Designing a minibinder for a Spo0A C-terminal domain protein

The target, from the sporulation initiation factor Spo0A C-terminal domain-containing protein of Pseudoflavonifractor phocaeensis: MDIKYNKSEVKTMEIKIQKLLYSIGLTANYTGYRQMMIALEIASQEPESLCSVTKWLYPETARRCGTNWKAVERNIRTALRCAWKNSQGTLERMAGCSFDTMPKPAQFLAILAHGLSNGY

The starting minibinder, 63 residues long: MSKEEELEKFIKMAKKKMKKQGIDPNVSEEKFRKIFKEFGGSPFAKLILKALIKKIKKSQQSQ

Predicted complex (target, then binder):
């Protein structure tokens, strides 16, 4: 049997990620935009990947983008700093709690993946 | 409470959520332990747990 996602499910996920990233100030011209898109798609499909970011999530994102995992991590950390500086309230609303300190990159991705799951 | 007691409490909560969703509570226990090891009892662990359970349920529905 030929198993495939229907066209509306694929477009919906892509649109959800795009809207989420725009809500925290990340647009398509941001250097790490594609890396964020791919990392979030992986985390949405396999949430346990958030427990293995340096051993699995970042390397797999890097493989799909044609770069190295340290570049992926650096770009995600840059996105996190931008979102924390300019959009902390949005991050807290997605997470459902306040933060005393800036989240770590894996925590940041967990917040975003949660926002995608809840239709933010 | 010790770390081991916190872990077992987290695992028990995770299995209870699985059972509530009609899923075998022993499925993916190793993944629940990994979540706790990385995130502890923080709010982030619960976010990831909920996402994981939702994916397991969706995977069973697509099979």
């Amino acid at each position: 049997m030929d198993i495939k996602y229907n066209k509306s499910e694929v477009k919906t996920m892509e649109i959800k990620i795009q809207k989420l990233l725009y809500s925290i100030g990340l647009t398509a011209n941001y250097t790490g935009y594609r890396q964020m898109m791919i990392a979030l798609e992986i985390a949405s499909q396999e949430p346990e990947s958030l427990c293995s970011v340096t051993k699995w999530l970042y390397p797999e994102t890097a493989r799909r983008c044609g770069t190295n995992w340290k570049a992926v991590e650096r770009n995600i950390r840059t996105a996190l700093r931008c979102a924390w500086k300019n959009s902390q309230g949005t991050l807290e609303r997605m997470a459902g709690c306040s933060f005393d300190t800036m989240p770590k990159p894996a925590q940041f991705l967990a917040i975003l993946a949660h926002g995608l799951s809840n239709g933010y | 409470m010790s770390k081991e007691e916190e872990l077992e409490k987290f695992i028990k909560m995770a299995k209870k959520k699985m059972k509530k969703q009609g899923i075998d509570p022993n499925v993916s226990e190793e993944k629940f332990r990994k979540i706790f090891k990385e995130f502890g009892g923080s709010p982030f662990a619960k976010l990831i747990l909920k996402a994981l359970i939702k994916k397991i349920k969706k995977s069973q529905q697509s099979q």

The target site combines a stretch around Pro47, Leu50 and Cys51, a loop carrying Cys97 and Phe99, and a helix bearing Gln107, Ala110, Ile111 and His114. The binder covers this largely nonpolar surface with its second and third helices, and its Lys31 forms a salt bridge with target Glu48.

Every structure and binding effect described here is computed, not measured. Each mutant is made from and compared with the current lead, the best design so far.

1. What happens with Lys34 to Ile and Ala51 to Lys in the starting binder? The modelled interface deteriorates. Beforehand, Lys34 touches target Cys51 and hydrogen-bonds to target Ser52, while Ala51 rests on target Pro47. The mutant cannot be placed reliably, but losing that bond or putting a charge against the proline could each be costly.

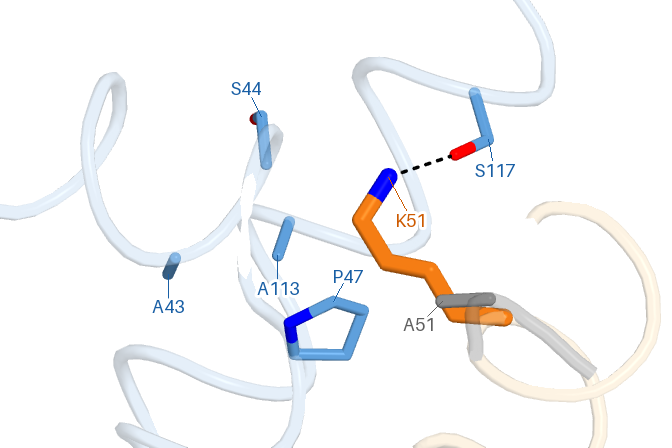
Ala51 to Lys near target Pro47 and Ala113, with the old side chain gray, the new one orange and target residues blue. Dashes in these pictures mark polar contacts in a single prediction; the discussion ignores those that don't recur across predictions.

2. How does the binder take Ile35 to Trp with Phe39 to Gln? The pair is predicted to be harmful. Both original helix 2 residues touch target Cys51, and Phe39 also reaches target Leu50, Ala106 and Gln107. No dependable binding geometry emerges; tryptophan may be too bulky, or glutamine too polar.

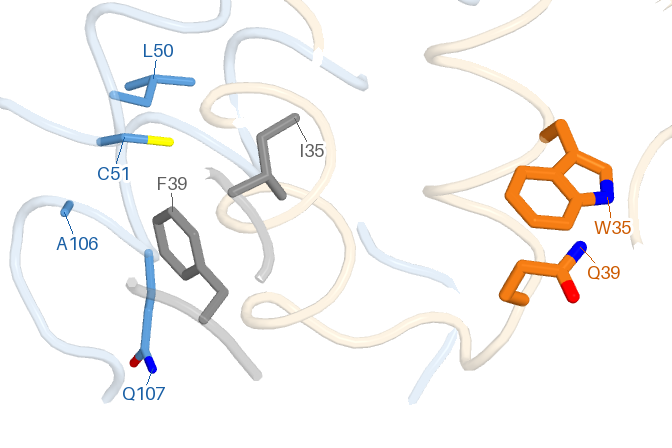
Phe39 to Gln and Ile35 to Trp, overlaid on the earlier pose, near target Leu50, Cys51 and Gln107.

3. What about Leu47 to Phe and Ile48 to Leu, in helix 3? They are predicted to be harmless but bring no gain, so the current lead stays. Binder residue 47 trades target Ile111 for Ala95, and residue 48 keeps target Leu50 and Ala110 while losing Pro47. Both remain hydrophobic, which may explain the tolerance.

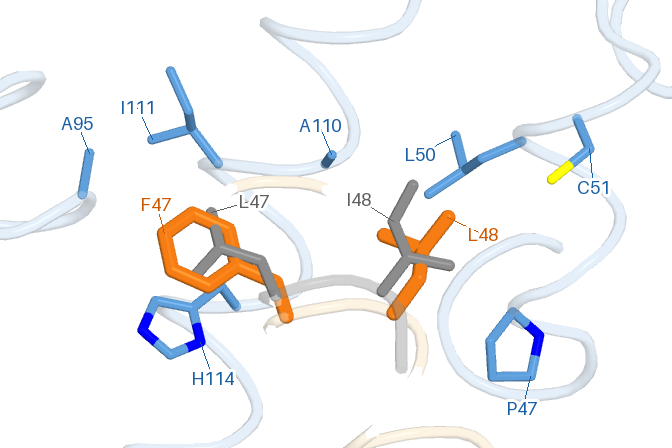
Leu47 to Phe and Ile48 to Leu among target Leu50, Ala95, Ala110 and His114.

4. What follows from Phe44 to Tyr with Ala51 to Leu? The modelled interface improves greatly, and this mutant becomes the current lead. Tyr44 keeps the contacts with target Phe99, Gln107 and Ile111 and adds Pro103. Leu51 extends from target Pro47 to Ala113. Both seem to cover more surface, though their contributions cannot be separated.

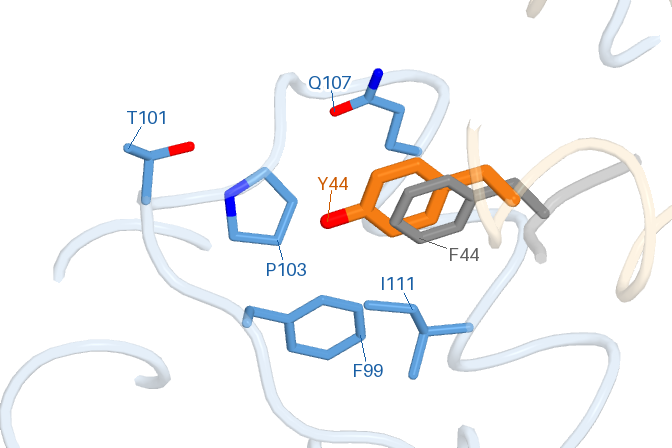
Phe44 to Tyr beside target Phe99, Pro103, Gln107 and Ile111.

5. How do Glu38 to Lys, Phe39 to Glu and Ile48 to Asn fare? Together they are predicted to be very harmful. In the current lead, Glu38 touches target Cys51, while Phe39 and Ile48 both cover target Leu50. The mutant's placement is uncertain, plausibly because burying polar groups there strips them of water without compensation.

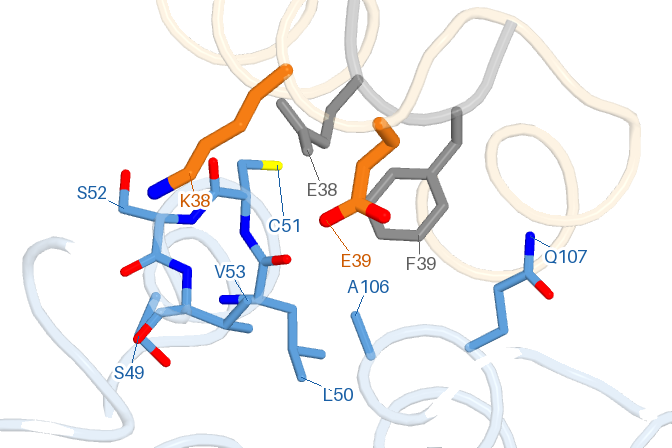
Phe39 to Glu and Glu38 to Lys, overlaid on the earlier pose, near target Leu50 and Cys51.

6. What do Ile48 to Leu and Lys55 to Glu do? They make the modelled interface deteriorate. Binder residue 48 shifts from target Ala110 to Pro47, and residue 55 loses target Gln45. A negative charge may sit poorly near target Glu46 and Glu48, although the shifted packing could also matter.

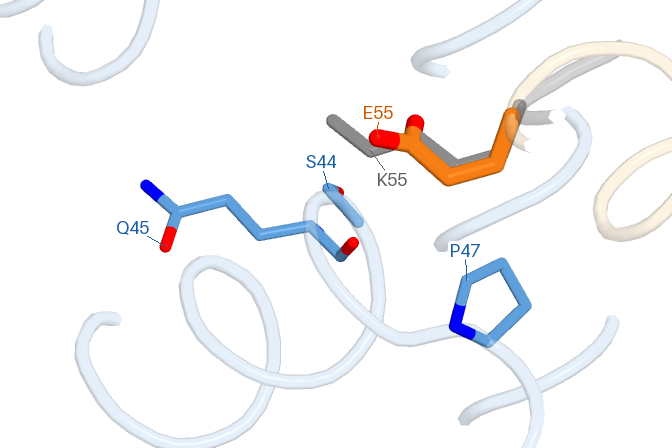
Lys55 to Glu beside target Ser44, Gln45 and Pro47.

7. And Leu51 to Phe with Lys55 to Ser? The modelled interface deteriorates sharply. Leu51 normally lies against target Pro47 and Ala113, and Lys55 against target Gln45 and Pro47. With no trustworthy model of this complex, crowding by the ring and serine's short reach are only possible explanations.

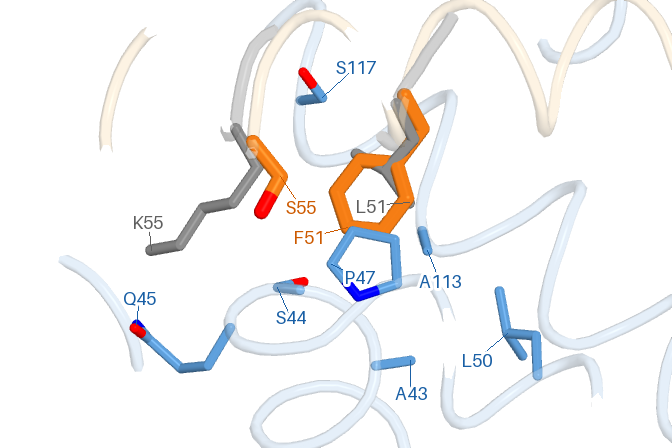
Leu51 to Phe and Lys55 to Ser, overlaid on the earlier pose, near target Gln45, Pro47 and Ala113.

8. What comes of Phe39 to Tyr, Pro43 to Gln and Lys55 to His? The set is predicted to be helpful, and all three edits enter the current lead. Tyr39 adds a hydrogen bond to the backbone of target Leu50, Gln43 stays on target Cys97, and His55 retains target Pro47. Binder Lys34 also gains a salt bridge with target Glu48. The new polar contacts may account for the gain, but no edit is isolated.

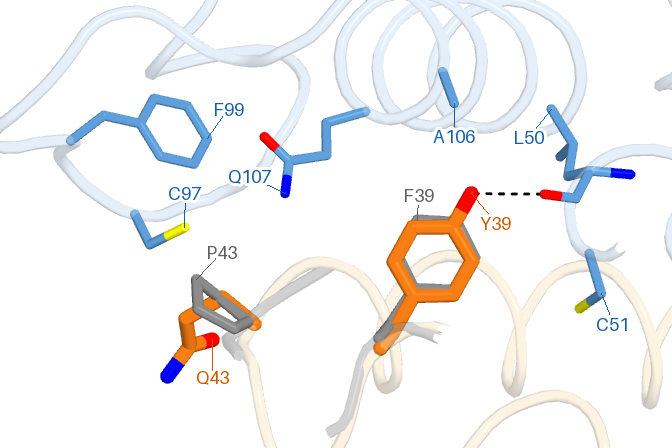
Phe39 to Tyr and Pro43 to Gln near target Leu50, Cys97 and Gln107.

9. How does the design respond to Leu47 to Ile and Ile56 to Phe? Its modelled interface deteriorates. Binder residue 47 exchanges target Ile111 for Ala110, and binder Leu52 slips off target Pro47. Residue 56 has no lasting contact in either form. Isoleucine, branched closer to the backbone, may fit this helix less well.

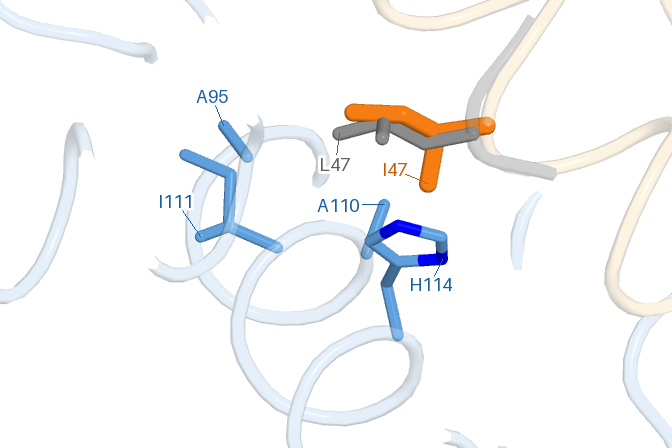
Leu47 to Ile among target Ala95, Ala110, Ile111 and His114.

10. What is the effect of Gln43 to Ser with Tyr44 to His? These edits are predicted to be strongly harmful. Ser43 no longer holds target Cys97, and His44 loses target Phe99 and Pro103 while keeping Gln107 and Ile111. Binder Lys34 loses its salt bridge too. The smaller side chains apparently fall short of the target loop.

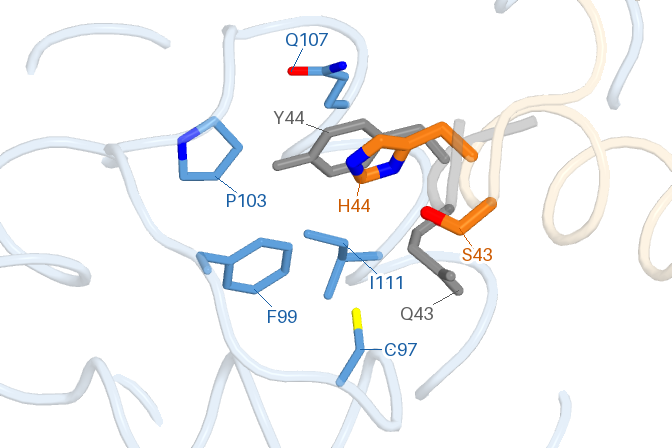
Tyr44 to His and Gln43 to Ser near target Cys97, Phe99 and Pro103.

11. Where do Ile35 to Leu, Tyr39 to Asn and His55 to Gln take the design? The modelled interface deteriorates severely. Leu35 keeps target Cys51, and Gln55 gains a hydrogen bond to the backbone of target Gln45. Asn39, however, only grazes target Leu50, giving up tyrosine's hydrogen bond and packing. That loss seems the likeliest cause.

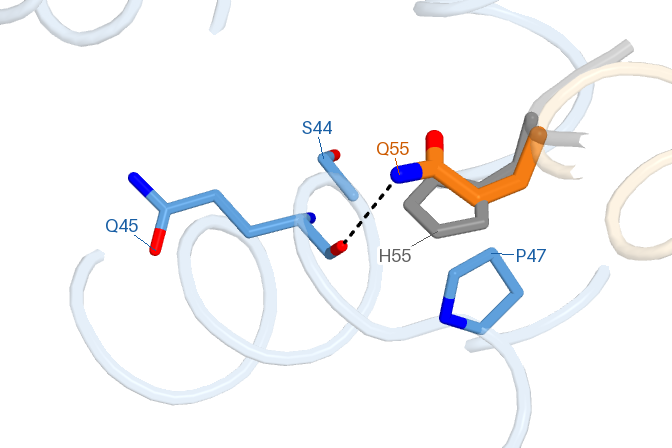
His55 to Gln beside target Ser44, Gln45 and Pro47.

12. What about Leu47 to Asp with Leu51 to Phe? This combination is predicted to be highly harmful. Leu47 ordinarily covers target Ala95, Ile111 and His114, and Leu51 meets target Pro47. The mutant finds no convincing position. A charge on that mostly nonpolar patch is probably unfavorable, and the ring may again cause crowding.

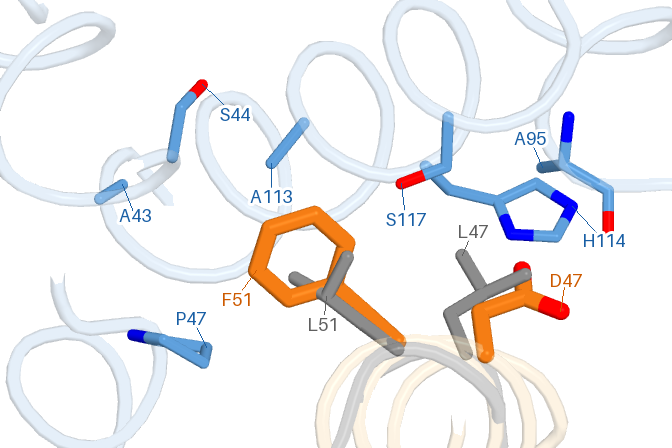
Leu51 to Phe and Leu47 to Asp near target Pro47, Ala95, Ala113 and His114.

13. How do Ile35 to Leu and Tyr39 to Leu turn out? The modelled interface improves, making this mutant the current lead. Leu35 now reaches target Leu50 as well as Cys51. Leu39 leaves those two for target Ala106 and Ala110, with a backbone hydrogen bond to target Gln107. Hydrogen bonds also appear at target Ser98 and His114, while one at Ser117 and binder Lys34's salt bridge disappear. The two leucines may share this surface more snugly.

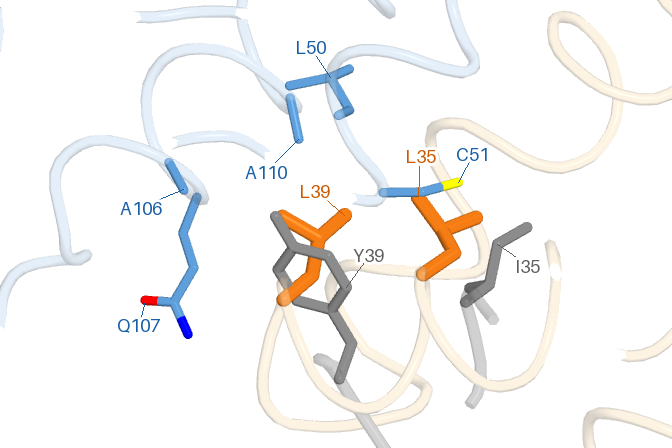
Tyr39 to Leu and Ile35 to Leu against target Leu50, Cys51, Ala106 and Ala110.

14. What results from Lys31 to Leu and Leu39 to Tyr? The edits are predicted to be harmful. Leu31 touches target Glu48 and Cys51 but cannot form lysine's salt bridge. Tyr39 regains its bond to target Leu50, while binder Leu35 loses that residue and binder Gln43 loses its bond to target Ser98. Either edit could be responsible.

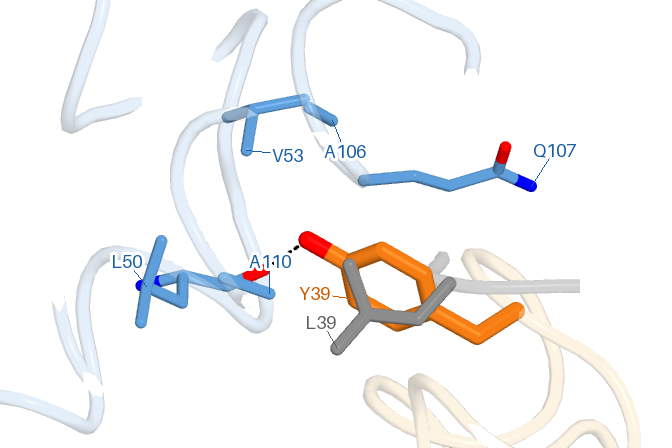
Leu39 to Tyr near target Leu50, Ala106, Gln107 and Ala110.

15. What happens with Ile48 to Lys and His55 to Leu? The modelled interface deteriorates greatly. In the current lead, Ile48 sits on target Leu50 and Ala110, and His55 hydrogen-bonds to target Glu46. The mutant's arrangement is unresolved, but it would presumably bury a charge and forfeit that bond.

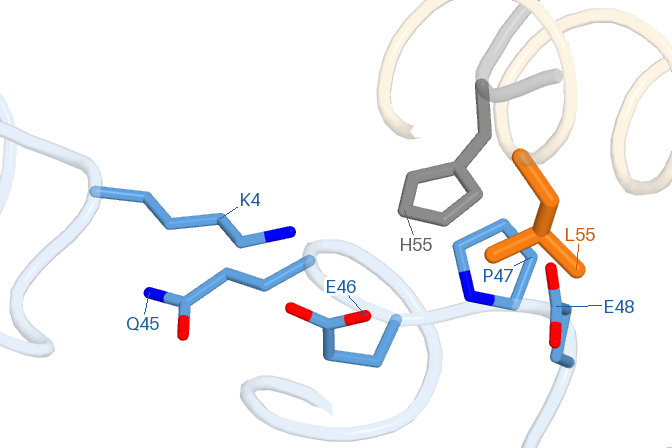
His55 to Leu, overlaid on the earlier pose, beside target Glu46, Pro47 and Glu48.

16. How do Leu47 to Ile and Ile56 to Phe fare now that the current lead has changed? Here they are predicted to be very harmful. Ile47 keeps all of leucine's partners and Phe56 gains target Glu48, although binder Leu35 loses target Leu50. The contacts do not explain so large a drop.

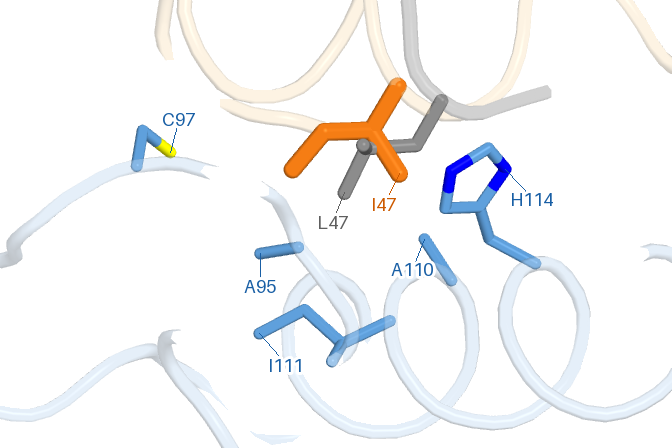
Leu47 to Ile beside target Ala95, Ile111 and His114.

17. What do Lys16 to Glu, Met18 to Phe and Leu39 to Tyr bring? The modelled interface deteriorates. The two helix 1 positions make no persistent target contact before or after. As in mutant 14, Tyr39 bonds to target Leu50 while binder Leu35 loses it. This suggests that tyrosine competes with Leu35, though indirect effects from helix 1 remain possible.

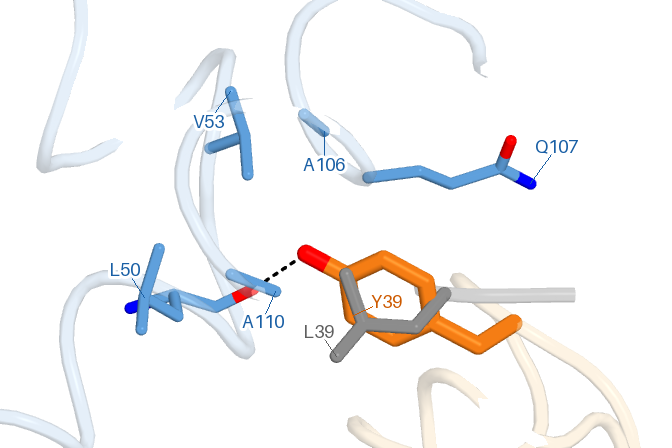
Leu39 to Tyr among target Leu50, Val53, Ala106 and Gln107.

The best design overall is mutant 13, whose modelled interface is confidently placed and greatly improved over the start. It carries Ile35 to Leu, Phe39 to Leu, Pro43 to Gln, Phe44 to Tyr, Ala51 to Leu and Lys55 to His.

Its sequence: MSKEEELEKFIKMAKKKMKKQGIDPNVSEEKFRKLFKELGGSQYAKLILKLLIKHIKKSQQSQ

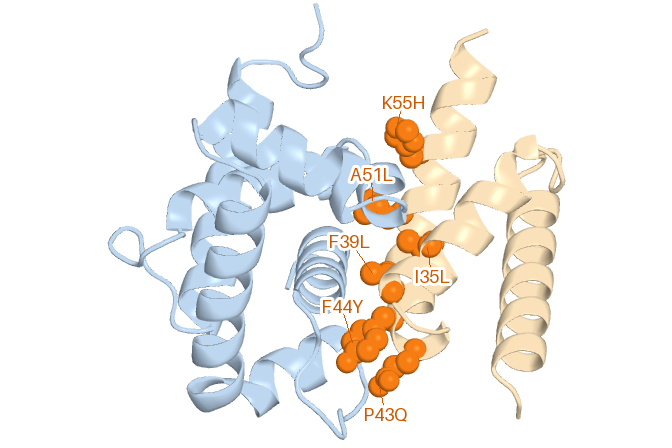
The final complex, with the target pale blue, the binder pale orange and side chains that differ from the start as orange spheres.

Because every mutant combines edits, the target's preferences at single positions are inferences. The predictions favor a hydrophobic center of medium-sized side chains. On binder helix 2, that means Leu35 over target Leu50 and Cys51, paired with Leu39 over target Ala106 and Ala110. On helix 3, it means Leu47 against target Ile111 and His114, Ile48 against target Leu50 and Ala110, and Leu51 against target Pro47.

Around that center, they favor a large aromatic residue, binder Tyr44, reaching target Phe99 and Pro103. Polar contacts complete the interface: binder Lys31 with target Glu48, binder Gln43 with the backbone of target Ser98, and binder His55 with target Glu46.

The predictions disfavor binders with charged or small polar residues at 39, 47 or 48, lysine or phenylalanine at 51, smaller side chains at 43 and 44 together, or Ile47 paired with Phe56. They also suggest that an extra hydrogen bond is not worth a loss of central packing.